The starting design was a helical minibinder of 87 residues, set against a phage integrase N-terminal SAM-like domain-containing protein from Streptococcus.

Target sequence: MGSIKSIPSLLKRVGGSLTIICNYFRKECIMPRKRNSLKHDLFIAASKNITNNRTRTSYKRAITRFTKWAKEHNIKKKSDITEEVIQLYQLDLNDDPKQYSVATIHTYLAPICKAVDINMNID

Starting design: SDAEIKRLFPRLVARVDEPDPDEDDVANLALQLVDAISAETGASERVRQRGRRRIQRAADLGMPVDVIMAYFRDFFFAALDEMAARQ

Modelled complex:
């Protein structure tokens, strides 16, 4: 092949799936219209002044677990996360078959509480 | 395969068009498509892994799904470029 820009002639020879994708991207010249995810919003809020990569990774893990639970409970926005929601989530952590230690439960809850600016006593 | 790509790509597009798309779900579909497209085009392991790493990192950081789609687009055209170079 001597041509760098031979994609149109290549599409004549390939199956329809690649052509479908190529046509999609040729048509989609649009501005982003999607909001940041709940996971992104919580992570940005919790990690605002955190530069340590281990801490940021721990926060991402904790927030990922919470947001999977939150999706199952129809909690879609940061503003939906009340003290009552966090108490319900704490019950889920307490009932986890892995039987997390108090320290581990704190590790899961602290970034969420920080992200939504709620102080809770963790028993 | 061509059939797997035809099955997965409309699902990716539909998930992206949801009002509040889950970036983990979008990334999972995009990663499956990276692998299927790599097999279909014969893309190098370097191109495949680069696409997978960028998509996974965007999801891990909770970036907007449009970022995931841009990385998928970059991978797709890189795979086509490699296929064109072999012709």

Binder helices 1, 2 and 4 covered a hydrophobic stretch of the target that included Leu18, Ile21, Tyr24 and Phe25. The end of helix 3 and the following loop lay against the target's Lys39, His40 and Lys60. All structures and outcomes described here were computed, and none has been verified by experiment. Each candidate carried one change to the binder and was compared with the parent sequence, meaning the best design up to that point.

## Candidate 1: G62V

Binder Gly62, in the loop after helix 3, made only a backbone hydrogen bond to target His40. G62V was classified as strongly affinity-enhancing in the prediction and was carried forward. Valine kept that bond and packed against the target's Lys39, His40, Phe43 and Lys60, probably filling space that glycine had left empty. Binder Pro64 also gained contact with His40, while binder Glu23 lost its salt bridge and packing with Lys39.

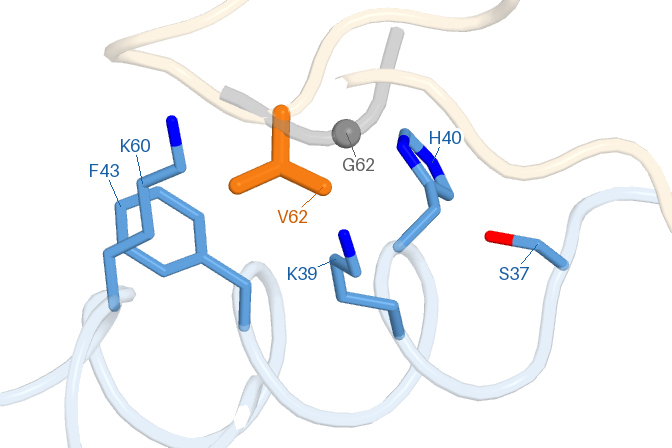
G62V beside target Lys39, His40, Phe43 and Lys60, with the old side chain gray, the new one orange and target residues blue. In every panel, a dashed line is a polar contact in that particular model; the description keeps to bonds found in a majority of the models.

## Candidate 2: A84Y

Binder Ala84, in helix 4, only grazed target Ser6 and Leu10. When A84Y was introduced, predicted binding held steady. Tyrosine packed on the target's Leu10, Arg13 and Val14 and hydrogen-bonded to the backbone of the latter two. Binder Met83 and Phe77 lost contacts, however, which may have cancelled the gain.

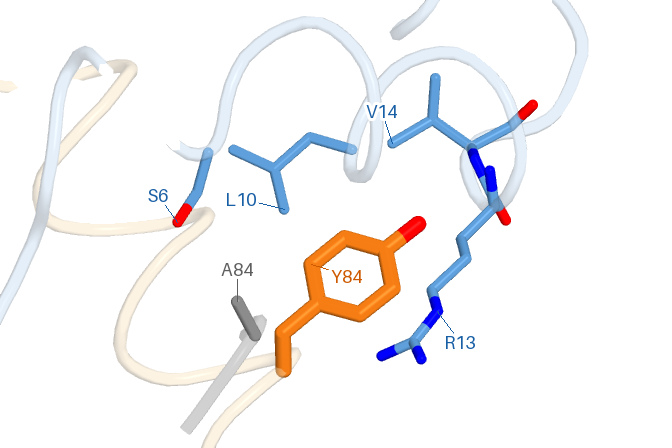
A84Y with target Ser6, Leu10, Arg13 and Val14.

## Candidate 3: P64D

Binder Pro64, in the loop before helix 4, rested on target His40. According to the model, P64D greatly decreased binding. Aspartate barely reached His40 or the target's Asn36. The likely costs were the lost packing and a looser loop, since proline restricts backbone motion.

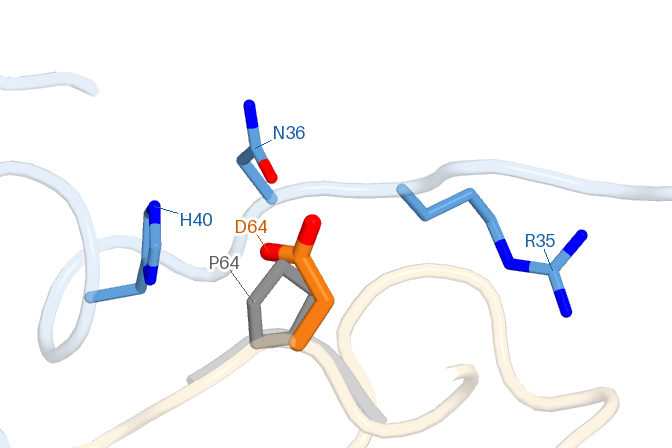
P64D near target Arg35, Asn36 and His40.

## Candidate 4: K6R

Binder Lys6, in helix 1, lay against target Gly16 and Ser17. The predicted classification for K6R was affinity-neutral. Arginine met the same residues, suggesting that either long, basic side chain could serve here.

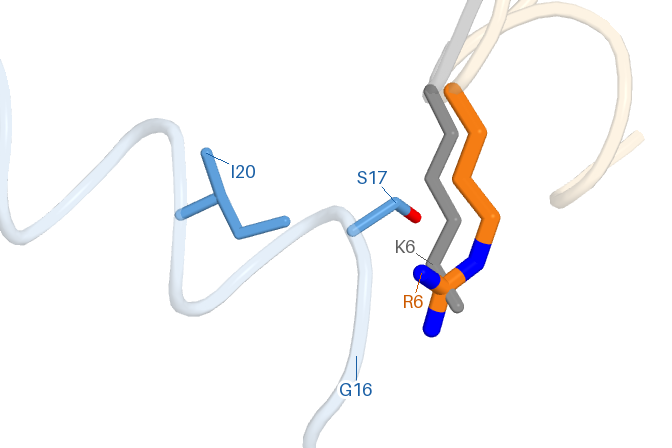
K6R alongside target Gly16, Ser17 and Ile20.

## Candidate 5: L61D

Binder Leu61, at the end of helix 3, packed against target Arg56. With L61D in the parent sequence, predicted binding improved, and the change was retained together with G62V. Aspartate formed a salt bridge with Arg56. A carboxylate probably suited this positively charged partner better than a hydrocarbon side chain had.

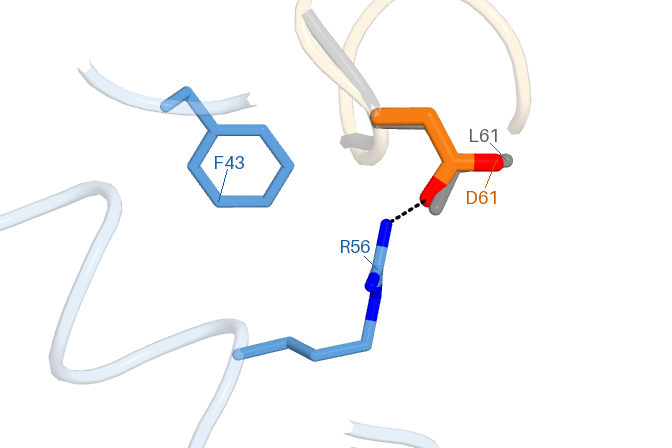
L61D with target Phe43 and Arg56.

## Candidate 6: D17N

Binder Asp17, in helix 1, had paired with target Arg33 in the starting design but had no stable contact in the current parent sequence. In the model, D17N left binding unaffected. Asparagine made no lasting contact either, so the charge appeared dispensable.

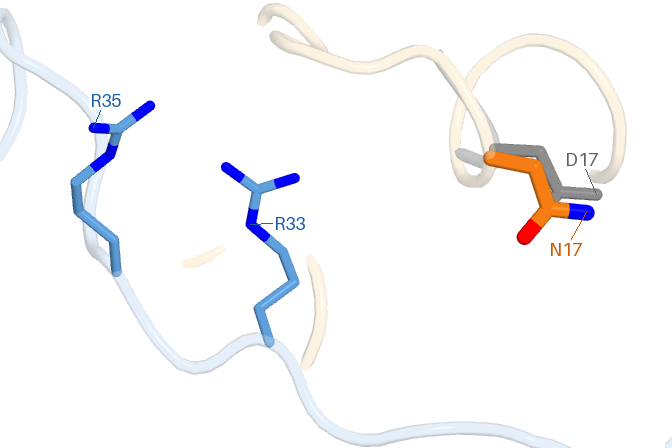
D17N near target Arg33 and Arg35.

## Candidate 7: I5L

Binder Ile5, in helix 1, contacted target Ser17 and Ile21. I5L was classed as neutral for predicted affinity. Leucine kept Ser17 and exchanged Ile21 for the target's Leu18. Binder Asp2 gained a backbone hydrogen bond to Ser17 while binder Lys6 lost its packing, so the contacts seemed rearranged without net benefit.

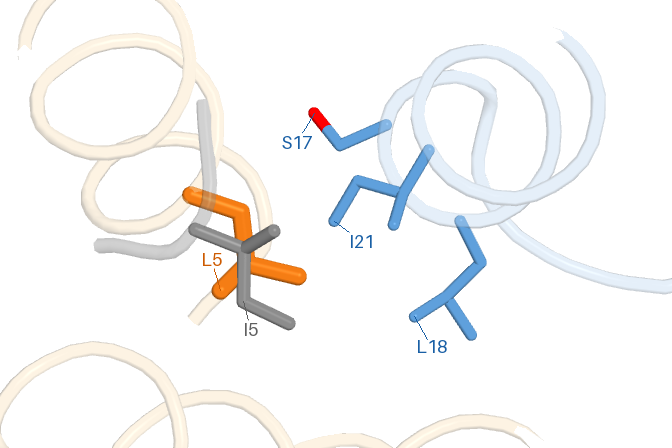
I5L against target Ser17, Leu18 and Ile21.

## Candidate 8: V62A

Binder Val62 sat among target Lys39, His40, Phe43 and Lys60 and hydrogen-bonded to His40 through its backbone. On introduction of V62A, predicted binding declined sharply. Alanine preserved the hydrogen bond and still reached Lys39 and Phe43, but no longer packed on His40 or Lys60. Like glycine, it was probably too small for the site.

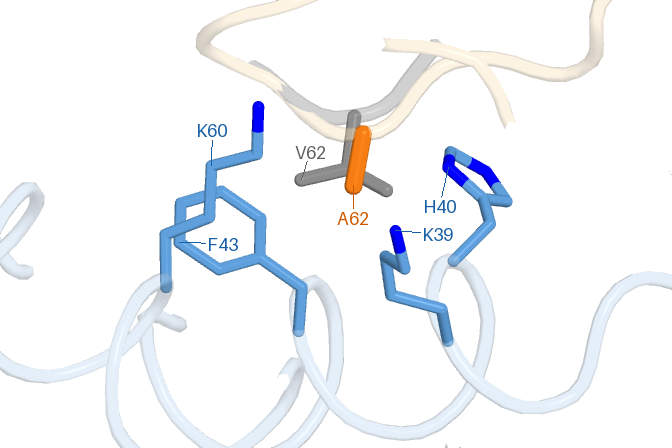
V62A among target Lys39, His40, Phe43 and Lys60.

## Candidate 9: F9M

Binder Phe9, in helix 1, packed on target Ile20, Ile21 and Tyr24. The model indicated that F9M had no appreciable effect on binding. Methionine covered the same patch, which suggested that hydrophobic bulk mattered more here than an aromatic ring.

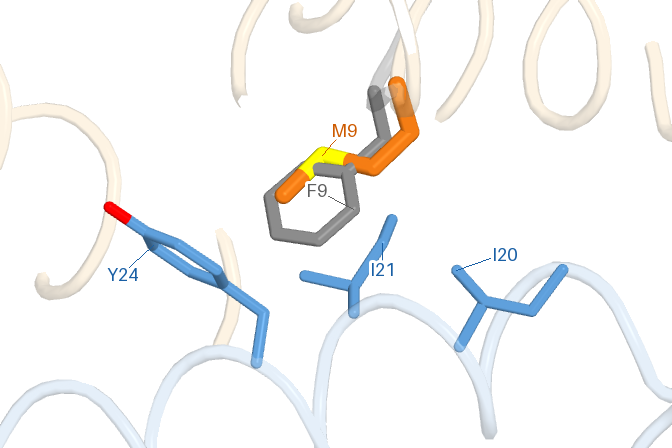
F9M facing target Ile20, Ile21 and Tyr24.

## Candidate 10: R57Q

Binder Arg57, in helix 3, had no persistent contact with the target. R57Q was predicted to be affinity-neutral. Glutamine also stayed clear of the interface, and removing a positive charge at that distance apparently mattered little.

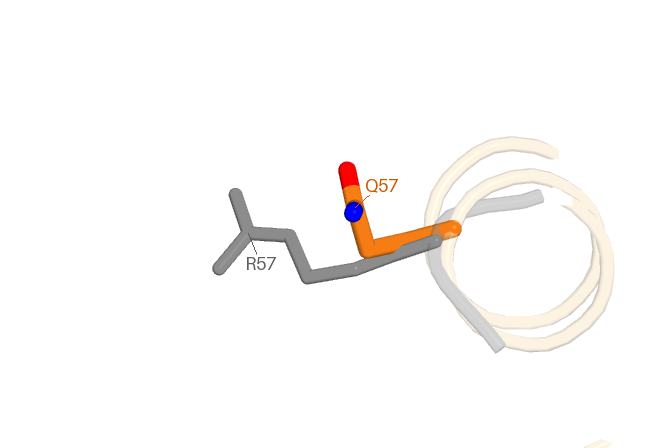
R57Q, with no target residue close enough to be drawn.

## Candidate 11: D66M

Binder Asp66, in helix 4, made marginal contact with target Arg33. With D66M, computed binding stayed about level. Methionine merely brushed the target's Met31, Pro32 and Lys34, probably burying too little surface to benefit from its hydrophobicity.

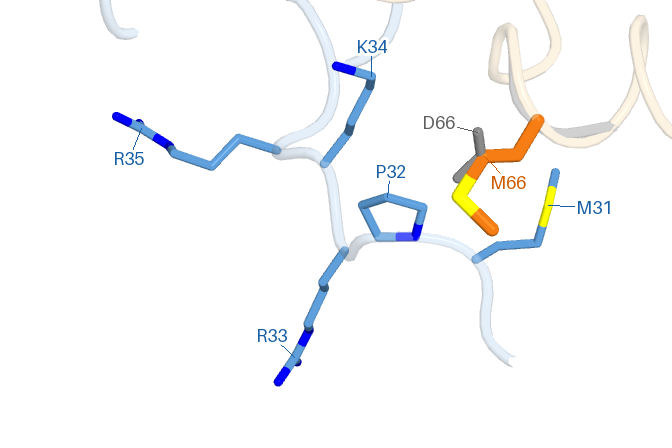
D66M beside the target segment from Met31 to Arg35.

## Candidate 12: D81Y

Binder Asp81, in helix 4, lay at the edge of contact with target Ile7. According to the model, D81Y left binding essentially unchanged. Tyrosine engaged Ile7 just as lightly, so the larger side chain seemed to find no surface to settle on.

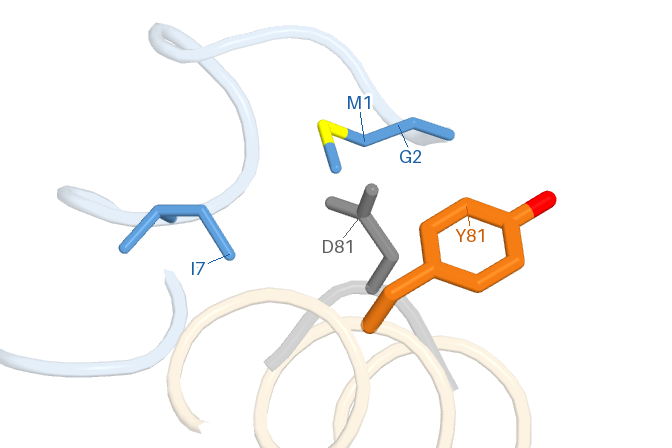
D81Y near target Met1, Gly2 and Ile7.

## Candidate 13: M83Y

Binder Met83, late in helix 4, rested on target Leu10 and Val14. M83Y fell in the affinity-neutral class of predictions. Tyrosine kept both partners and apparently offered nothing beyond methionine. Elsewhere, binder Pro21 gained contact with target Lys34, and binder Leu80 lost target Ile7.

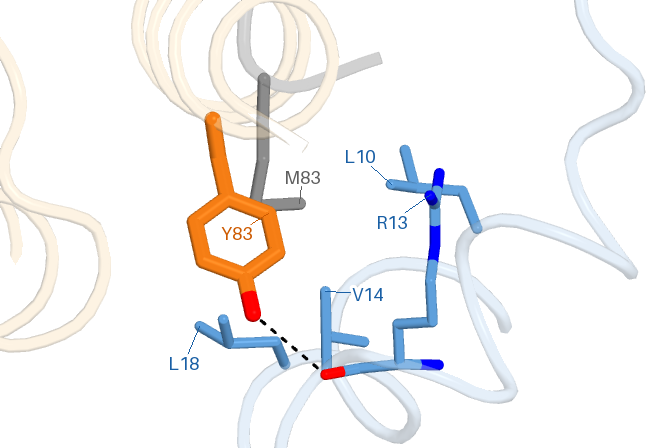
M83Y with target Leu10, Arg13, Val14 and Leu18.

## Candidate 14: N28D

Binder Asn28, in helix 2, made no sustained contact with the target. When N28D was introduced, predicted binding held steady. Aspartate found no partner either. In contrast to position 61, the added negative charge had no basic target residue within reach.

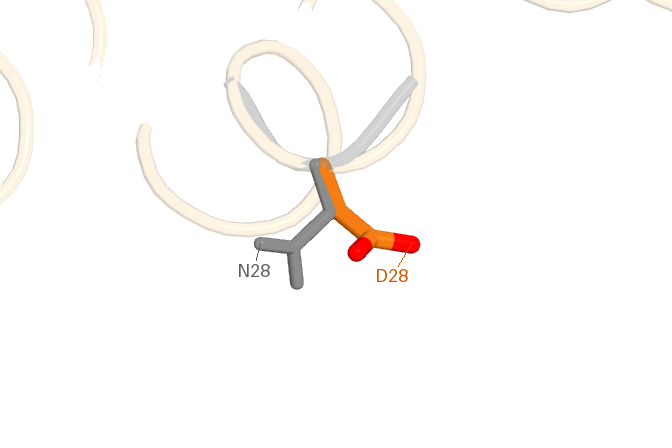
N28D, with no target residue near enough to be shown.

## Candidate 15: P64E

The parent sequence still had Pro64 packed against target His40. In the model, P64E weakened binding substantially. Glutamate contacted target Asn36 instead of His40. Both acidic replacements therefore gave up the His40 packing and fared poorly, although the effect of losing proline could not be separated from that of adding charge.

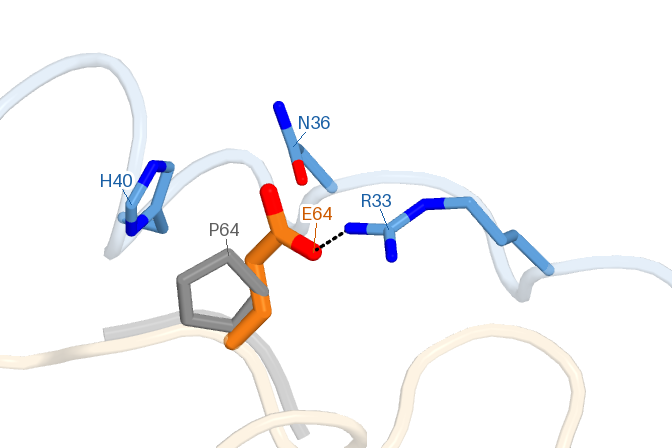
P64E near target Arg33, Asn36 and His40.

## Candidate 16: M83E

Binder Met83 remained in contact with target Leu10 and Val14. The prediction classified M83E as affinity-neutral. Glutamate kept Leu10 and exchanged Val14 for target Pro8, while binder Leu80 shifted from target Ile7 to Leu11. Since both an aromatic and an acidic residue were tolerated, position 83 appeared to have loose chemical requirements.

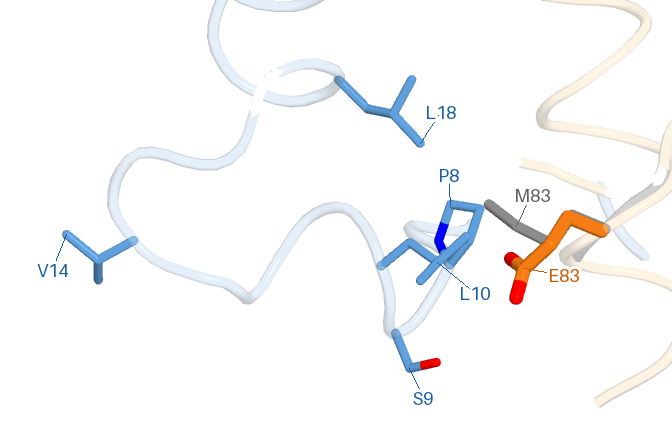
M83E with target Pro8, Ser9, Leu10, Val14 and Leu18.

## Candidate 17: E23I

Binder Glu23, at the start of helix 2, hydrogen-bonded to target Ser37. Once E23I was introduced, predicted binding fell steeply. Isoleucine made no stable target contact, and binder Glu40 lost its packing on target Leu18. New packing by binder Lys6, Asp66 and Met69 did not compensate. The loss of the hydrogen bond, and of a negative charge near target Lys39, plausibly contributed.

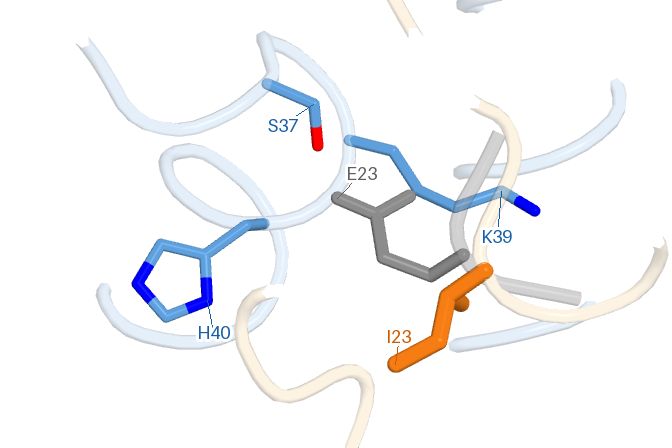
E23I beside target Ser37, Lys39 and His40.

## Candidate 18: V62Y

Binder Val62 still occupied the site formed by target Lys39, His40, Phe43 and Lys60. According to the model, V62Y caused a large decrease in binding. Tyrosine kept all of valine's partners, so its own contacts did not explain the result. Binder Ala59 lost its backbone hydrogen bond to Lys60, and binder Asp66 gained a hydrogen bond to the backbone of target Lys34. The ring may have been too bulky and displaced the surrounding backbone.

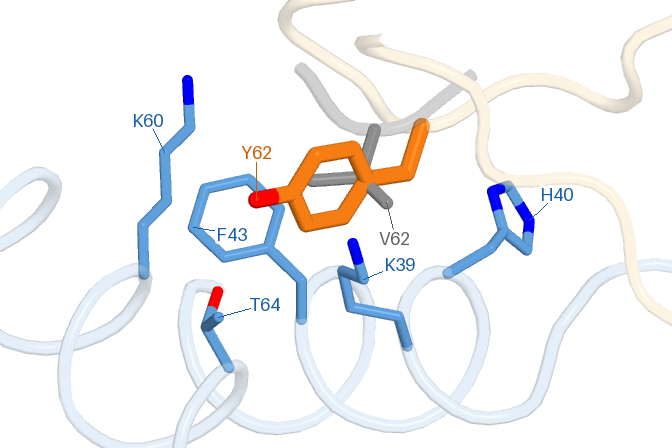
V62Y among target Lys39, His40, Phe43, Lys60 and Thr64.

## Candidate 19: A59E

Binder Ala59, in helix 3, made a backbone hydrogen bond to target Lys60. A59E was classified as neutral for predicted affinity. Glutamate kept that bond but formed no salt bridge with the lysine. An interaction made through the backbone was probably indifferent to this side-chain exchange.

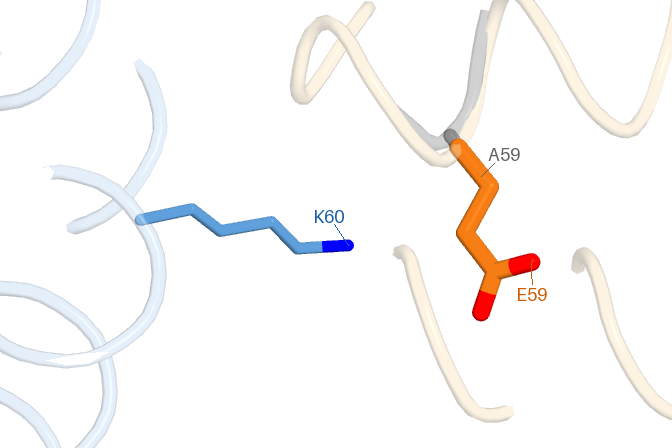
A59E next to target Lys60.

## Final design and interface requirements

The best design overall was G62V+L61D. It was predicted to bind far better than the starting design, and its interface was modelled with confidence.

Final sequence: SDAEIKRLFPRLVARVDEPDPDEDDVANLALQLVDAISAETGASERVRQRGRRRIQRAADDVMPVDVIMAYFRDFFFAALDEMAARQ

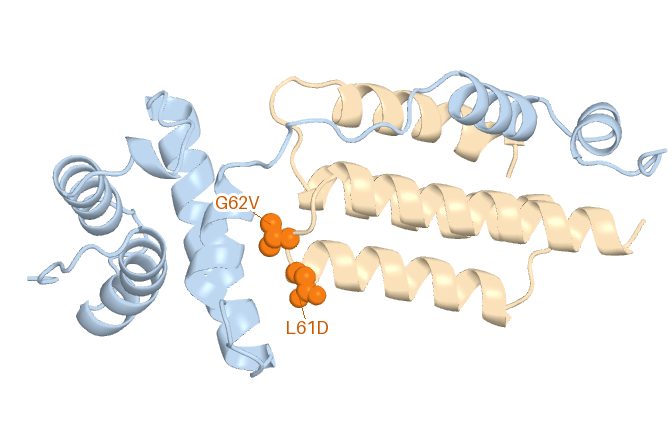
The final complex, with the target pale blue, the binder pale orange and the side chains that differ from the start as orange spheres.

The predictions favored a broad hydrophobic face against the target's Leu18, Ile21, Cys22, Tyr24 and Phe25. The binder supplied it through Ile5, Phe9, Val13, Ile37, Met69, Phe72, Phe76 and Phe77. Of these, only positions 5 and 9 were varied, and each accepted another hydrophobic residue.

The clearest preferences arose at the basic patch around target His40. There the predictions favored a compact, branched hydrophobic side chain at binder position 62, with valine well ahead of the smaller glycine and alanine and the larger tyrosine. They also favored proline at 64 against His40, aspartate at 61 opposite target Arg56, and glutamate at 23 for hydrogen bonding to target Ser37. Binder Asp22 and Asp24, which were not varied, added salt bridges to target Lys39, with Asp24 also reaching Lys60.

On these predictions, the changes to avoid were underfilling or overfilling position 62, replacing Pro64 with an acidic residue, and replacing Glu23 with a nonpolar one such as isoleucine. Extra bulk along the margins of helix 4 brought no predicted gain, and added negative charge was favored only where it formed a salt bridge with the target.